# Recognition of TsaE by a nanobody

The target was the bacterial tRNA threonylcarbamoyladenosine biosynthesis protein TsaE.

Target sequence: MTYETCIEIPFLSRCHQSTEGIGILVGSCLLETLAQGNRGSLVVGLIGPLGAGKTVLTCALSVALGVDRASIASPTFVLERNYLGKEPVRHFDLYRIEDPRQLVEMGFEEELDKRGVTVIEWAERSGRFLEMYERIEVHFEVLGEEVRRIVLRDFYQPSIIARCFGVETGVSSH

Starting nanobody, numbered sequentially along the chain: DVQLQESGGGLVQAGGSLRLSCAASGSIFSIYEMGWWRQAPGKEREFVARIIIDQLTKLADSVKGRFTISIDSAENTLALQMNRLKPEDTAVYYCFAKGYGDYWGQGTQVTVSS

Modelled complex:
Amino acid sequence: MTYETCIEIPFLSRCHQSTEGIGILVGSCLLETLAQGNRGSLVVGLIGPLGAGKTVLTCALSVALGVDRASIASPTFVLERNYLGKEPVRHFDLYRIEDPRQLVEMGFEEELDKRGVTVIEWAERSGRFLEMYERIEVHFEVLGEEVRRIVLRDFYQPSIIARCFGVETGVSSH
Amino acid sequence: DVQLQESGGGLVQAGGSLRLSCAASGSIFSIYEMGWWRQAPGKEREFVARIIIDQLTKLADSVKGRFTISIDSAENTLALQMNRLKPEDTAVYYCFAKGYGDYWGQGTQVTVSS
Repeated sequence: MTYETCIEIPFLSRCHQSTEGIGILVGSCLLETLAQGNRGSLVVGLIGPLGAGKTVLTCALSVALGVDRASIASPTFVLERNYLGKEPVRHFDLYRIEDPRQLVEMGFEEELDKRGVTVIEWAERSGRFLEMYERIEVHFEVLGEEVRRIVLRDFYQPSIIARCFGVETGVSSH
Repeated sequence: DVQLQESGGGLVQAGGSLRLSCAASGSIFSIYEMGWWRQAPGKEREFVARIIIDQLTKLADSVKGRFTISIDSAENTLALQMNRLKPEDTAVYYCFAKGYGDYWGQGTQVTVSS
């Protein structure tokens, strides 16, 4: 089964701090979702060009999940880093992945099933792999030196982000 | 560490208007949501309005069409414009903000007389 229907929420980020704010927002929604107990594994894919703010957003998201900021480092050269916040956080960077079959060989499916939050920079490098999973995608477009368009696409059913914001037609009290 | 200070409350006759303000200071640059909650005597605190990343607004059904929420980015000030006030709008209004934590102001009293 593939997950292709989503709720989209666009943001215009005019500075580094606005991108950080979006990261905190997403992280807070994930933490609340894990605390409710019906989902144990959440996936976030970050999609966009080099320098778009993916690492800024990942850091903010991880800190919102309770990870010590000092422990966060880019996994671009090592593929994966693991952090412990209030829940486990697995931070992948697929920049150097050229063949999605490498993900199967490294056991990526098992990582996505583990409790906690998996955050994937350069998620477009997974090919169609992530389409088989409920996930949040964060799409970055560079519009200017500090200006980004950042679109959240939530493929969870029911939507995690829409529930957090109260934008679904279903009942959301806050 | 974020501090929120409300102002603009007071006594107004039904049908009148008030504008509440909330000044934010401290570590404000990572705040993604600001808004207003209110608490009437003997009732639980209830949601009024919020704004996310200066862009996405939500208002409680009971205040839609009467209240407007906005942020003045130059002054780091959240505002709630309250028009056509009713006695049932009488409450203490609390500014709130969300970032790495949840932050609340001390509240400002709004009293609407009939």

All structures and binding outcomes described here came from a model, and none was measured.

## The contacts of CDR2 and its neighbouring loops

Trial 1 combined I53M in CDR2 with Y100I in CDR3, and the variant outperformed the starting design in silico. The binder's I53 had rested on target F11, G21 and I22; the longer, more flexible methionine kept these contacts and also reached S18. Binder Y100 had hydrogen-bonded to target E20 and R69 and lain against I24, V63 and A64, whereas isoleucine retained only I24. The nanobody also shifted, bringing its Y32 against target S28 and its K98 into a salt bridge with target E32. These gains may have offset the lost hydrogen bonds, though neither edit could be credited alone. Both were carried forward, making this variant the parent, the design against which further edits were judged.

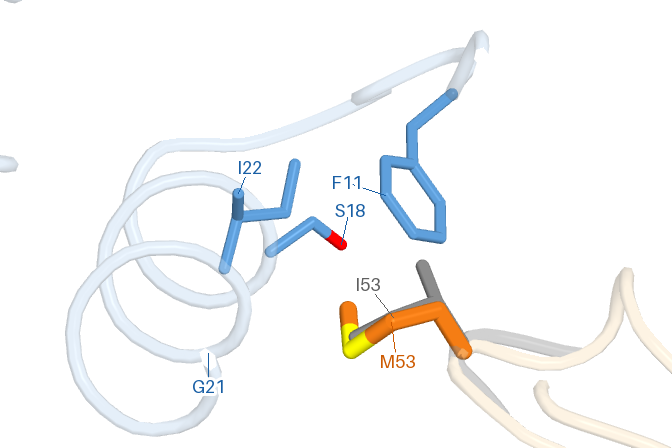
I53M beside target F11, S18, G21 and I22, with the old side chain in gray, the new one in orange and target residues in blue. Here and below, any dashes link polar atoms that lie close in one sampled model; some don't hold up in repeat predictions, and the text doesn't count them.

Trial 2, with S30A and L56F, performed about level with the parent in silico. Binder position 30 only grazed target I24 as either serine or alanine. At binder position 56, phenylalanine added target I9 to the leucine's contacts with F11 and F165, but the pose moved and binder M53 lost target I22. The hydrophobic patch seemed to have room for an aromatic ring, with no net benefit in this pairing. The parent was unchanged.

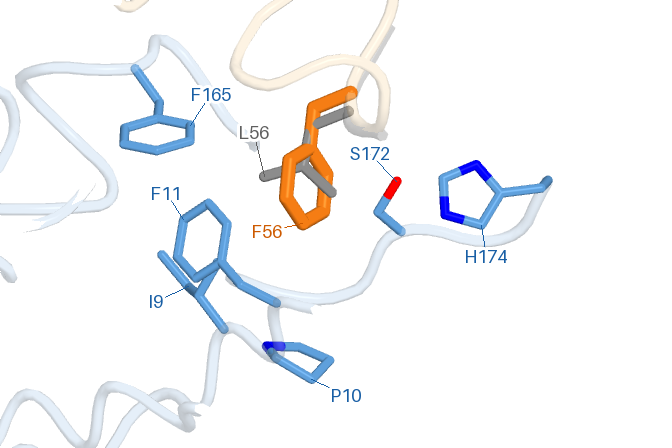
L56F with target I9, P10, F11, F165, S172 and H174.

In trial 3, F29L and G99L together underperformed the parent in silico by a wide margin. Binder F29 had leaned on target Q17, and binder G99 had just brushed target I24 and S28. The variant could not be placed reliably, so its contacts were unknown. A leucine replacing a glycine so near the target helix might have crowded it or distorted CDR3, but that effect could not be separated from F29L. Neither edit was kept.

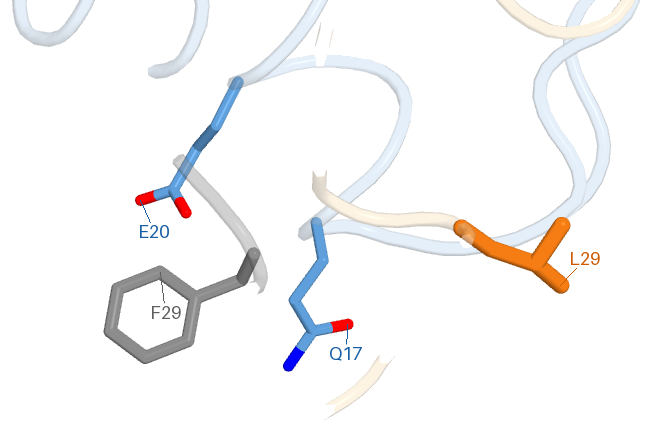
F29L near target Q17 and E20, with the variant laid onto the parent's pose.

Trial 4 paired F29G with I100Y and outperformed the parent in silico. Glycine gave up the phenylalanine's packing on target Q17 and merely skimmed Q17 and S18. The restored tyrosine, where isoleucine had touched only target I24, lay against E20, I24 and V63 and hydrogen-bonded to E20 and R69. Tyrosine suits such a mixed site because its ring covers nonpolar surface while its hydroxyl can both donate and accept hydrogen bonds.

The pose shifted as well. Binder S30 met target E20, binder Y32 met target G21, and binder Q55 bonded to the backbone of target P10. In exchange, the binder's Y32, M53 and K98 lost their contacts with target S28, G21 and E32, respectively. The tyrosine offered a plausible explanation for the gain, though removing bulk at position 29 may also have helped. Both edits entered the parent.

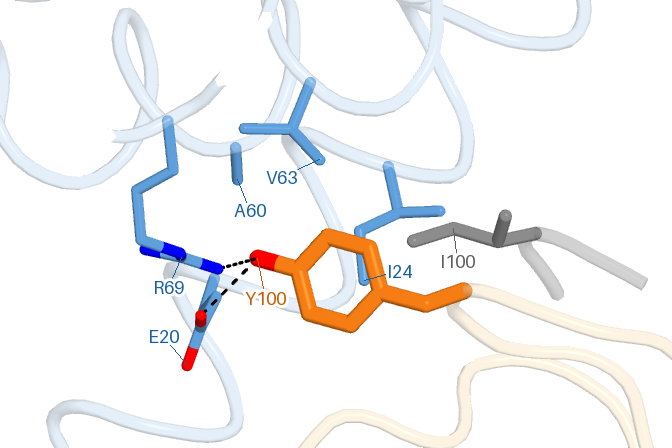
I100Y among target E20, I24, A60, V63 and R69.

The single edit of trial 5, L56A, underperformed in silico. The binder's leucine had packed against target F11, while alanine touched F165 instead. Elsewhere, binder S30 lost target E20, binder M53 lost target S18, and binder Q55 lost a hydrogen bond to the backbone of target L12. A methyl group was probably too small to cover F11 and steady the surrounding contacts, and the parent kept its leucine.

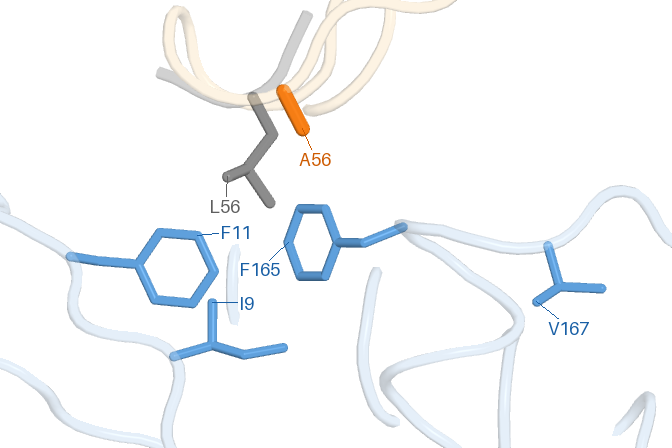
L56A with target I9, F11, F165 and V167.

## The loop margins and the helical face

With I31L and G101S, trial 6 outperformed the parent in silico. Neither binder position made a consistent contact with the target before or after, so the contacts did not explain the result. An effect on the shapes of CDR1 and CDR3 was possible but not shown. Both edits were carried forward.

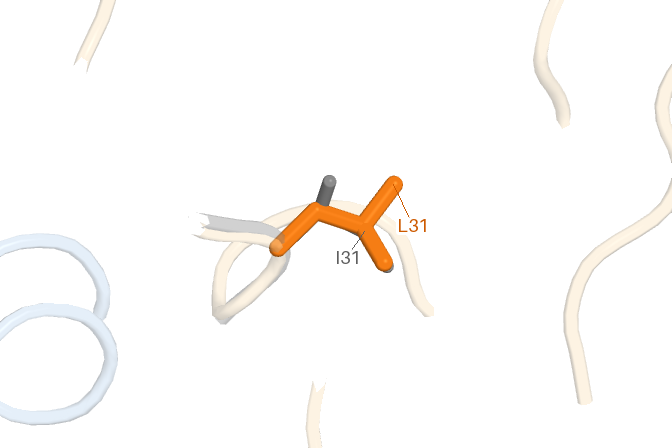
I31L, with no target residue close enough to be drawn.

Trial 7 introduced Y32M and Y100Q, and the variant underperformed heavily in silico. Binder Y32 had covered target G21, I24 and L25, while binder Y100 had combined hydrogen bonds to target E20 and R69 with packing on E20, I24, A60 and V63. No dependable pose emerged for the variant. Replacing both rings with flexible chains may have removed too much of the firm surface that met the target's helices. The parent retained both tyrosines.

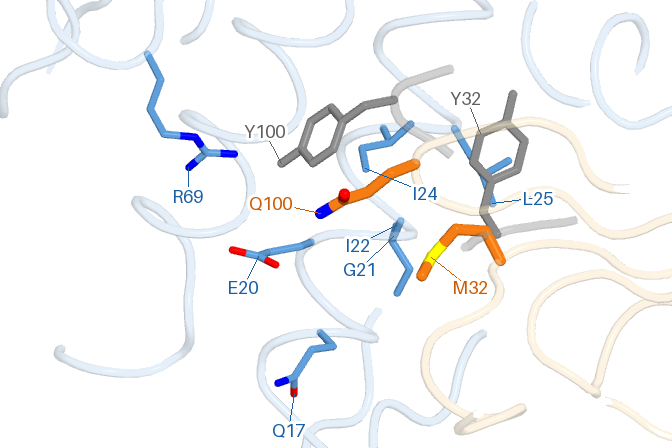
Y32M and Y100Q with target Q17, E20, G21, I22, I24, L25 and R69.

## The surface around target F11 and F165

I52L, alone in trial 8, outperformed the parent in silico. Both side chains at this binder position packed on target F165, and the neighbouring binder M53 regained target G21. Leucine has the same volume as isoleucine but branches farther from the backbone, so the gain probably reflected a better-fitting shape that let CDR2 settle against the target. The edit joined the parent.

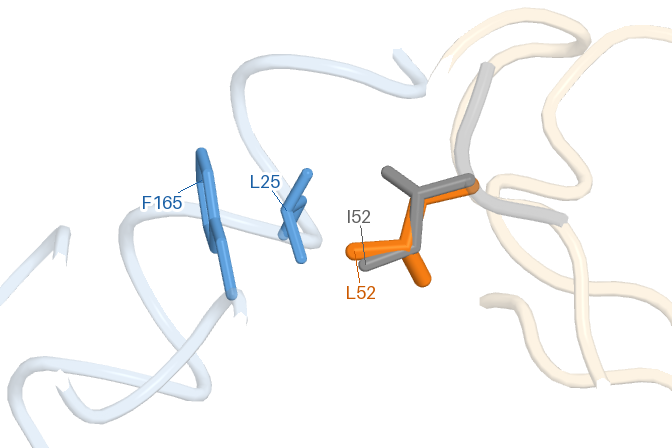
I52L beside target L25 and F165.

Trial 9 brought G29F and Q55S, which underperformed the parent markedly in silico. The phenylalanine at binder position 29 packed on target C15 and Q17, where glycine had made only glancing contact, and binder L56 picked up target I9. Binder Q55, however, had hydrogen-bonded to the backbone of target P10 and lain against F11, and serine scarcely reached either. Serine was probably too short to serve the target strand, although the returning bulk at position 29 could also have been costly. Both edits were discarded.

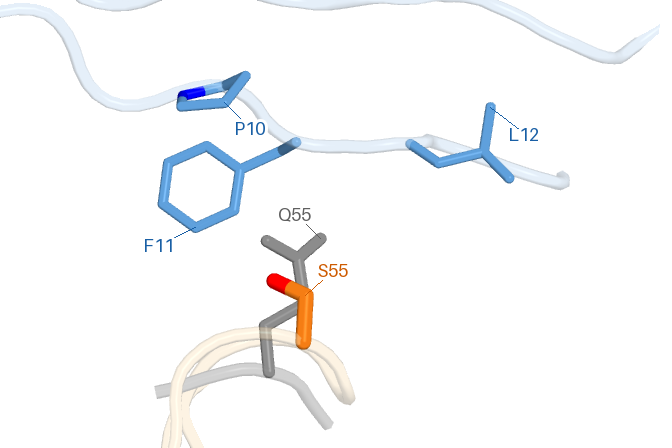
Q55S beside target P10, F11 and L12.

Trial 10 combined D54E, L56I and D102E and outperformed the parent in silico. Binder positions 54 and 102 stayed acidic and made no lasting target contact in either form. At binder position 56, leucine had touched target F11, whereas isoleucine spanned F11 and F165; binder Y100 also gained packing on target A60. Bridging the aromatic rings with a branched hydrophobic side chain was a plausible benefit, but it was not isolated from the other edits. All three passed into the parent.

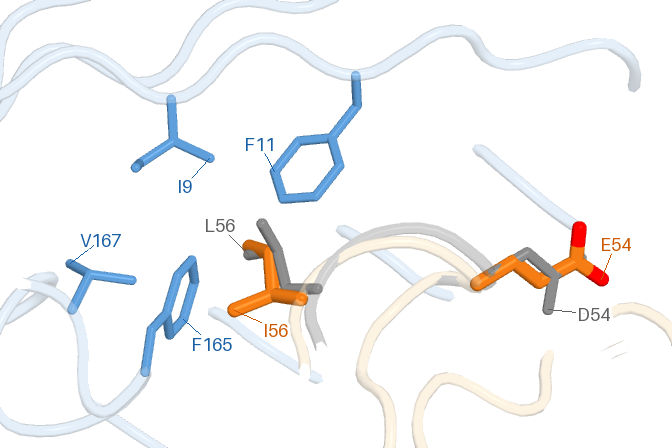
L56I and D54E with target I9, F11, F165 and V167.

## The helices and their flanking contacts

In trial 11, G29S with Y100E underperformed by a large margin in silico. Serine at binder position 29 remained peripheral, grazing target C15 and Q17 rather than Q17 and S18. Glutamate at binder position 100 held none of the tyrosine's contacts with target E20, R69, I24, A60 and V63, and a new contact between binder M53 and target L25 did not compensate. A carboxylate would be expected to cover the nonpolar residues poorly and might be repelled by target E20. The parent stood.

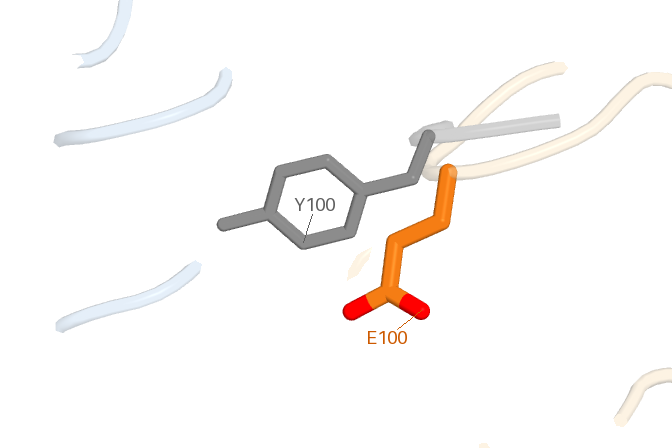
Y100E, with the parent binder laid onto the variant's pose and no target residue close enough to be drawn.

The CDR1 edits of trial 12, S30M and Y32M, also underperformed severely in silico. Binder position 30 traded the serine's contact with target E20 for methionine contacts with Q17 and G21. Binder M32 touched target G21, I24 and L25, just as the tyrosine had. Farther away, binder M53 gained target L25 while binder L52 lost it, and binder Y100 lost target A60 and V63. This suggested that one or both methionines had changed how the binder sat on the helix, loosening its packing elsewhere. Neither was retained.

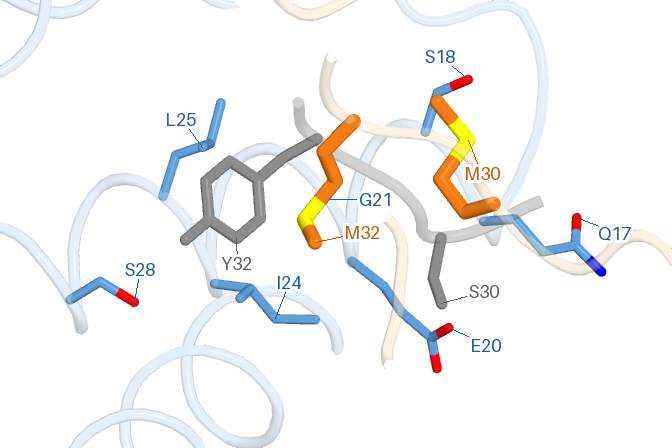
Y32M and S30M along target Q17, S18, E20, G21, I24, L25 and S28.

Trial 13 made the edits Q55V and Y100V, and the design underperformed greatly in silico. Binder V55 lost the glutamine's bond to the target P10 backbone and its packing on F11. Binder V100 kept only target I24, giving up A60, V63 and the hydrogen bonds to E20 and R69. Valine is short and has no polar group, which probably suited neither site. Since isoleucine at position 100 had been tolerated in trial 1, albeit in a different background, the loss could not be assigned to that position alone. The parent was kept.

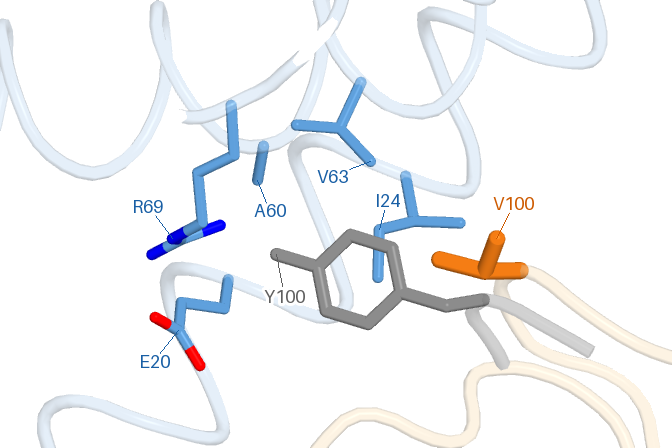
Y100V with target E20, I24, A60, V63 and R69.

R50F and L52A, tested in trial 14, strongly underperformed the parent in silico. Binder R50 had hydrogen-bonded to the backbone of target F165, and phenylalanine could only pack against that residue. Binder L52 had touched both target L25 and F165, while alanine reached F165 alone. The added aromatic contact apparently did not make up for a lost backbone bond and thinner hydrophobic packing. Neither edit went forward.

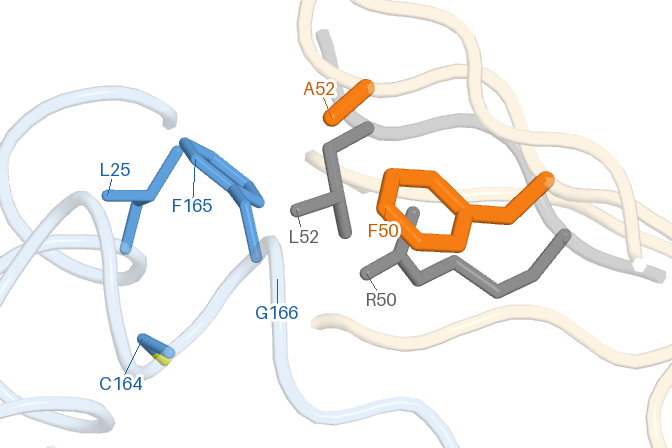
R50F and L52A with target L25, C164, F165 and G166.

Trial 15 combined S30I, Y32T and Y100A and underperformed sharply in silico. Binder I30 added target Q17 and I24 to the serine's contact with E20, and binder T32 still touched target G21, I24 and L25. Binder A100, though, kept none of the tyrosine's interactions. Binder M53 gained target L25, binder K64 formed a salt bridge with target E168, and binder Q55 moved its backbone bond from target P10 to L12. These scattered gains seemed a poor exchange for both aromatic rings, and the parent remained.

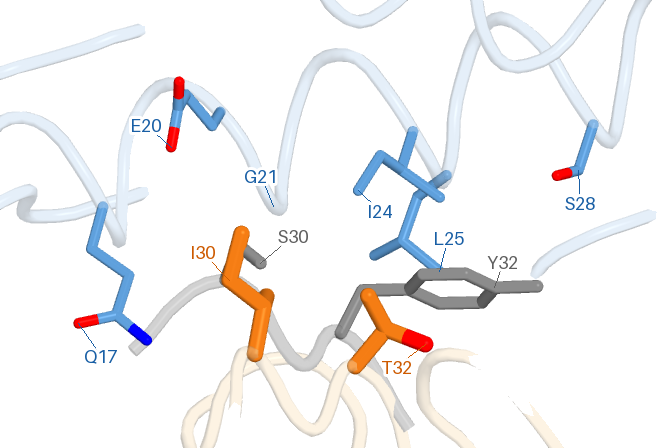
Y32T and S30I along target Q17, E20, G21, I24, L25 and S28.

With L52G and Y100R, trial 16 underperformed the parent drastically in silico. The variant had no credible placement, so new contacts could not be read. Glycine removed the binder side chain that had joined target L25 and F165. Arginine at binder position 100 might in principle have paired with target E20, but it brought a positive charge near R69 and lacked the ring that had covered I24, A60 and V63. Both edits were dropped.

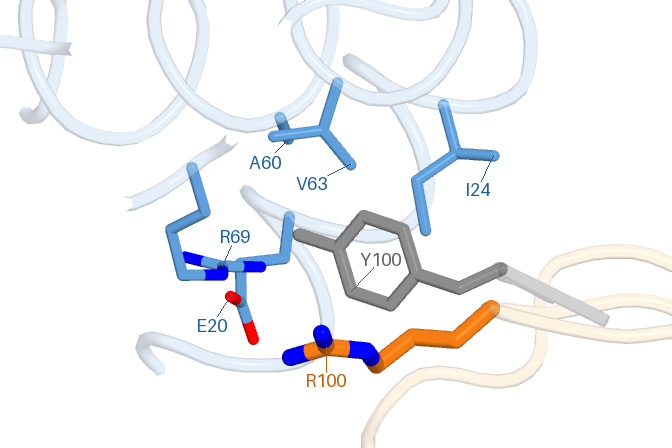
Y100R near target E20, I24, A60, V63 and R69, with the variant laid onto the parent's pose.

## The interface as a whole

The best design was the one from trial 10. It far outperformed the starting nanobody in silico, had a confidently predicted interface, and carried F29G, I31L, I52L, I53M, D54E, L56I, G101S and D102E.

Final sequence: DVQLQESGGGLVQAGGSLRLSCAASGSIGSLYEMGWWRQAPGKEREFVARILMEQITKLADSVKGRFTISIDSAENTLALQMNRLKPEDTAVYYCFAKGYSEYWGQGTQVTVSS

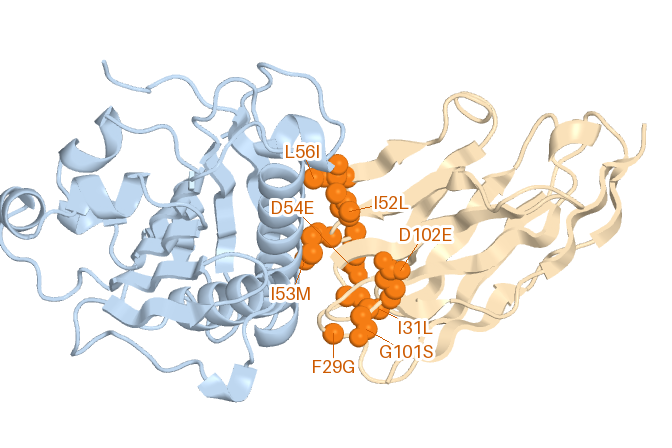
The final complex, with the target in pale blue, the binder in pale orange and the side chains that differ from the start as orange spheres.

The predictions favored tyrosines on the target's helical face: binder Y32 over target G21, I24 and L25, and binder Y100 against target I24, A60 and V63, with hydrogen bonds to E20 and R69. In CDR2 they favored substantial aliphatic side chains, with binder L52 on target L25 and F165, binder M53 on target F11, G21 and I22, and binder I56 between target F11 and F165. Long polar side chains flanked this patch, with binder R50 and Q55 reaching the backbone of target F165 and P10, respectively. The best design was small at binder positions 29, 30 and 99, beside the helix.

The clearest single change to avoid was shrinking binder position 56 to alanine. The predictions also disfavored variants that cut back position 52, removed the hydrogen-bonding reach of position 50 or 55, replaced Y32, or put a small or charged residue at position 100. Those edits always came with others, so the individual cost of each remained uncertain.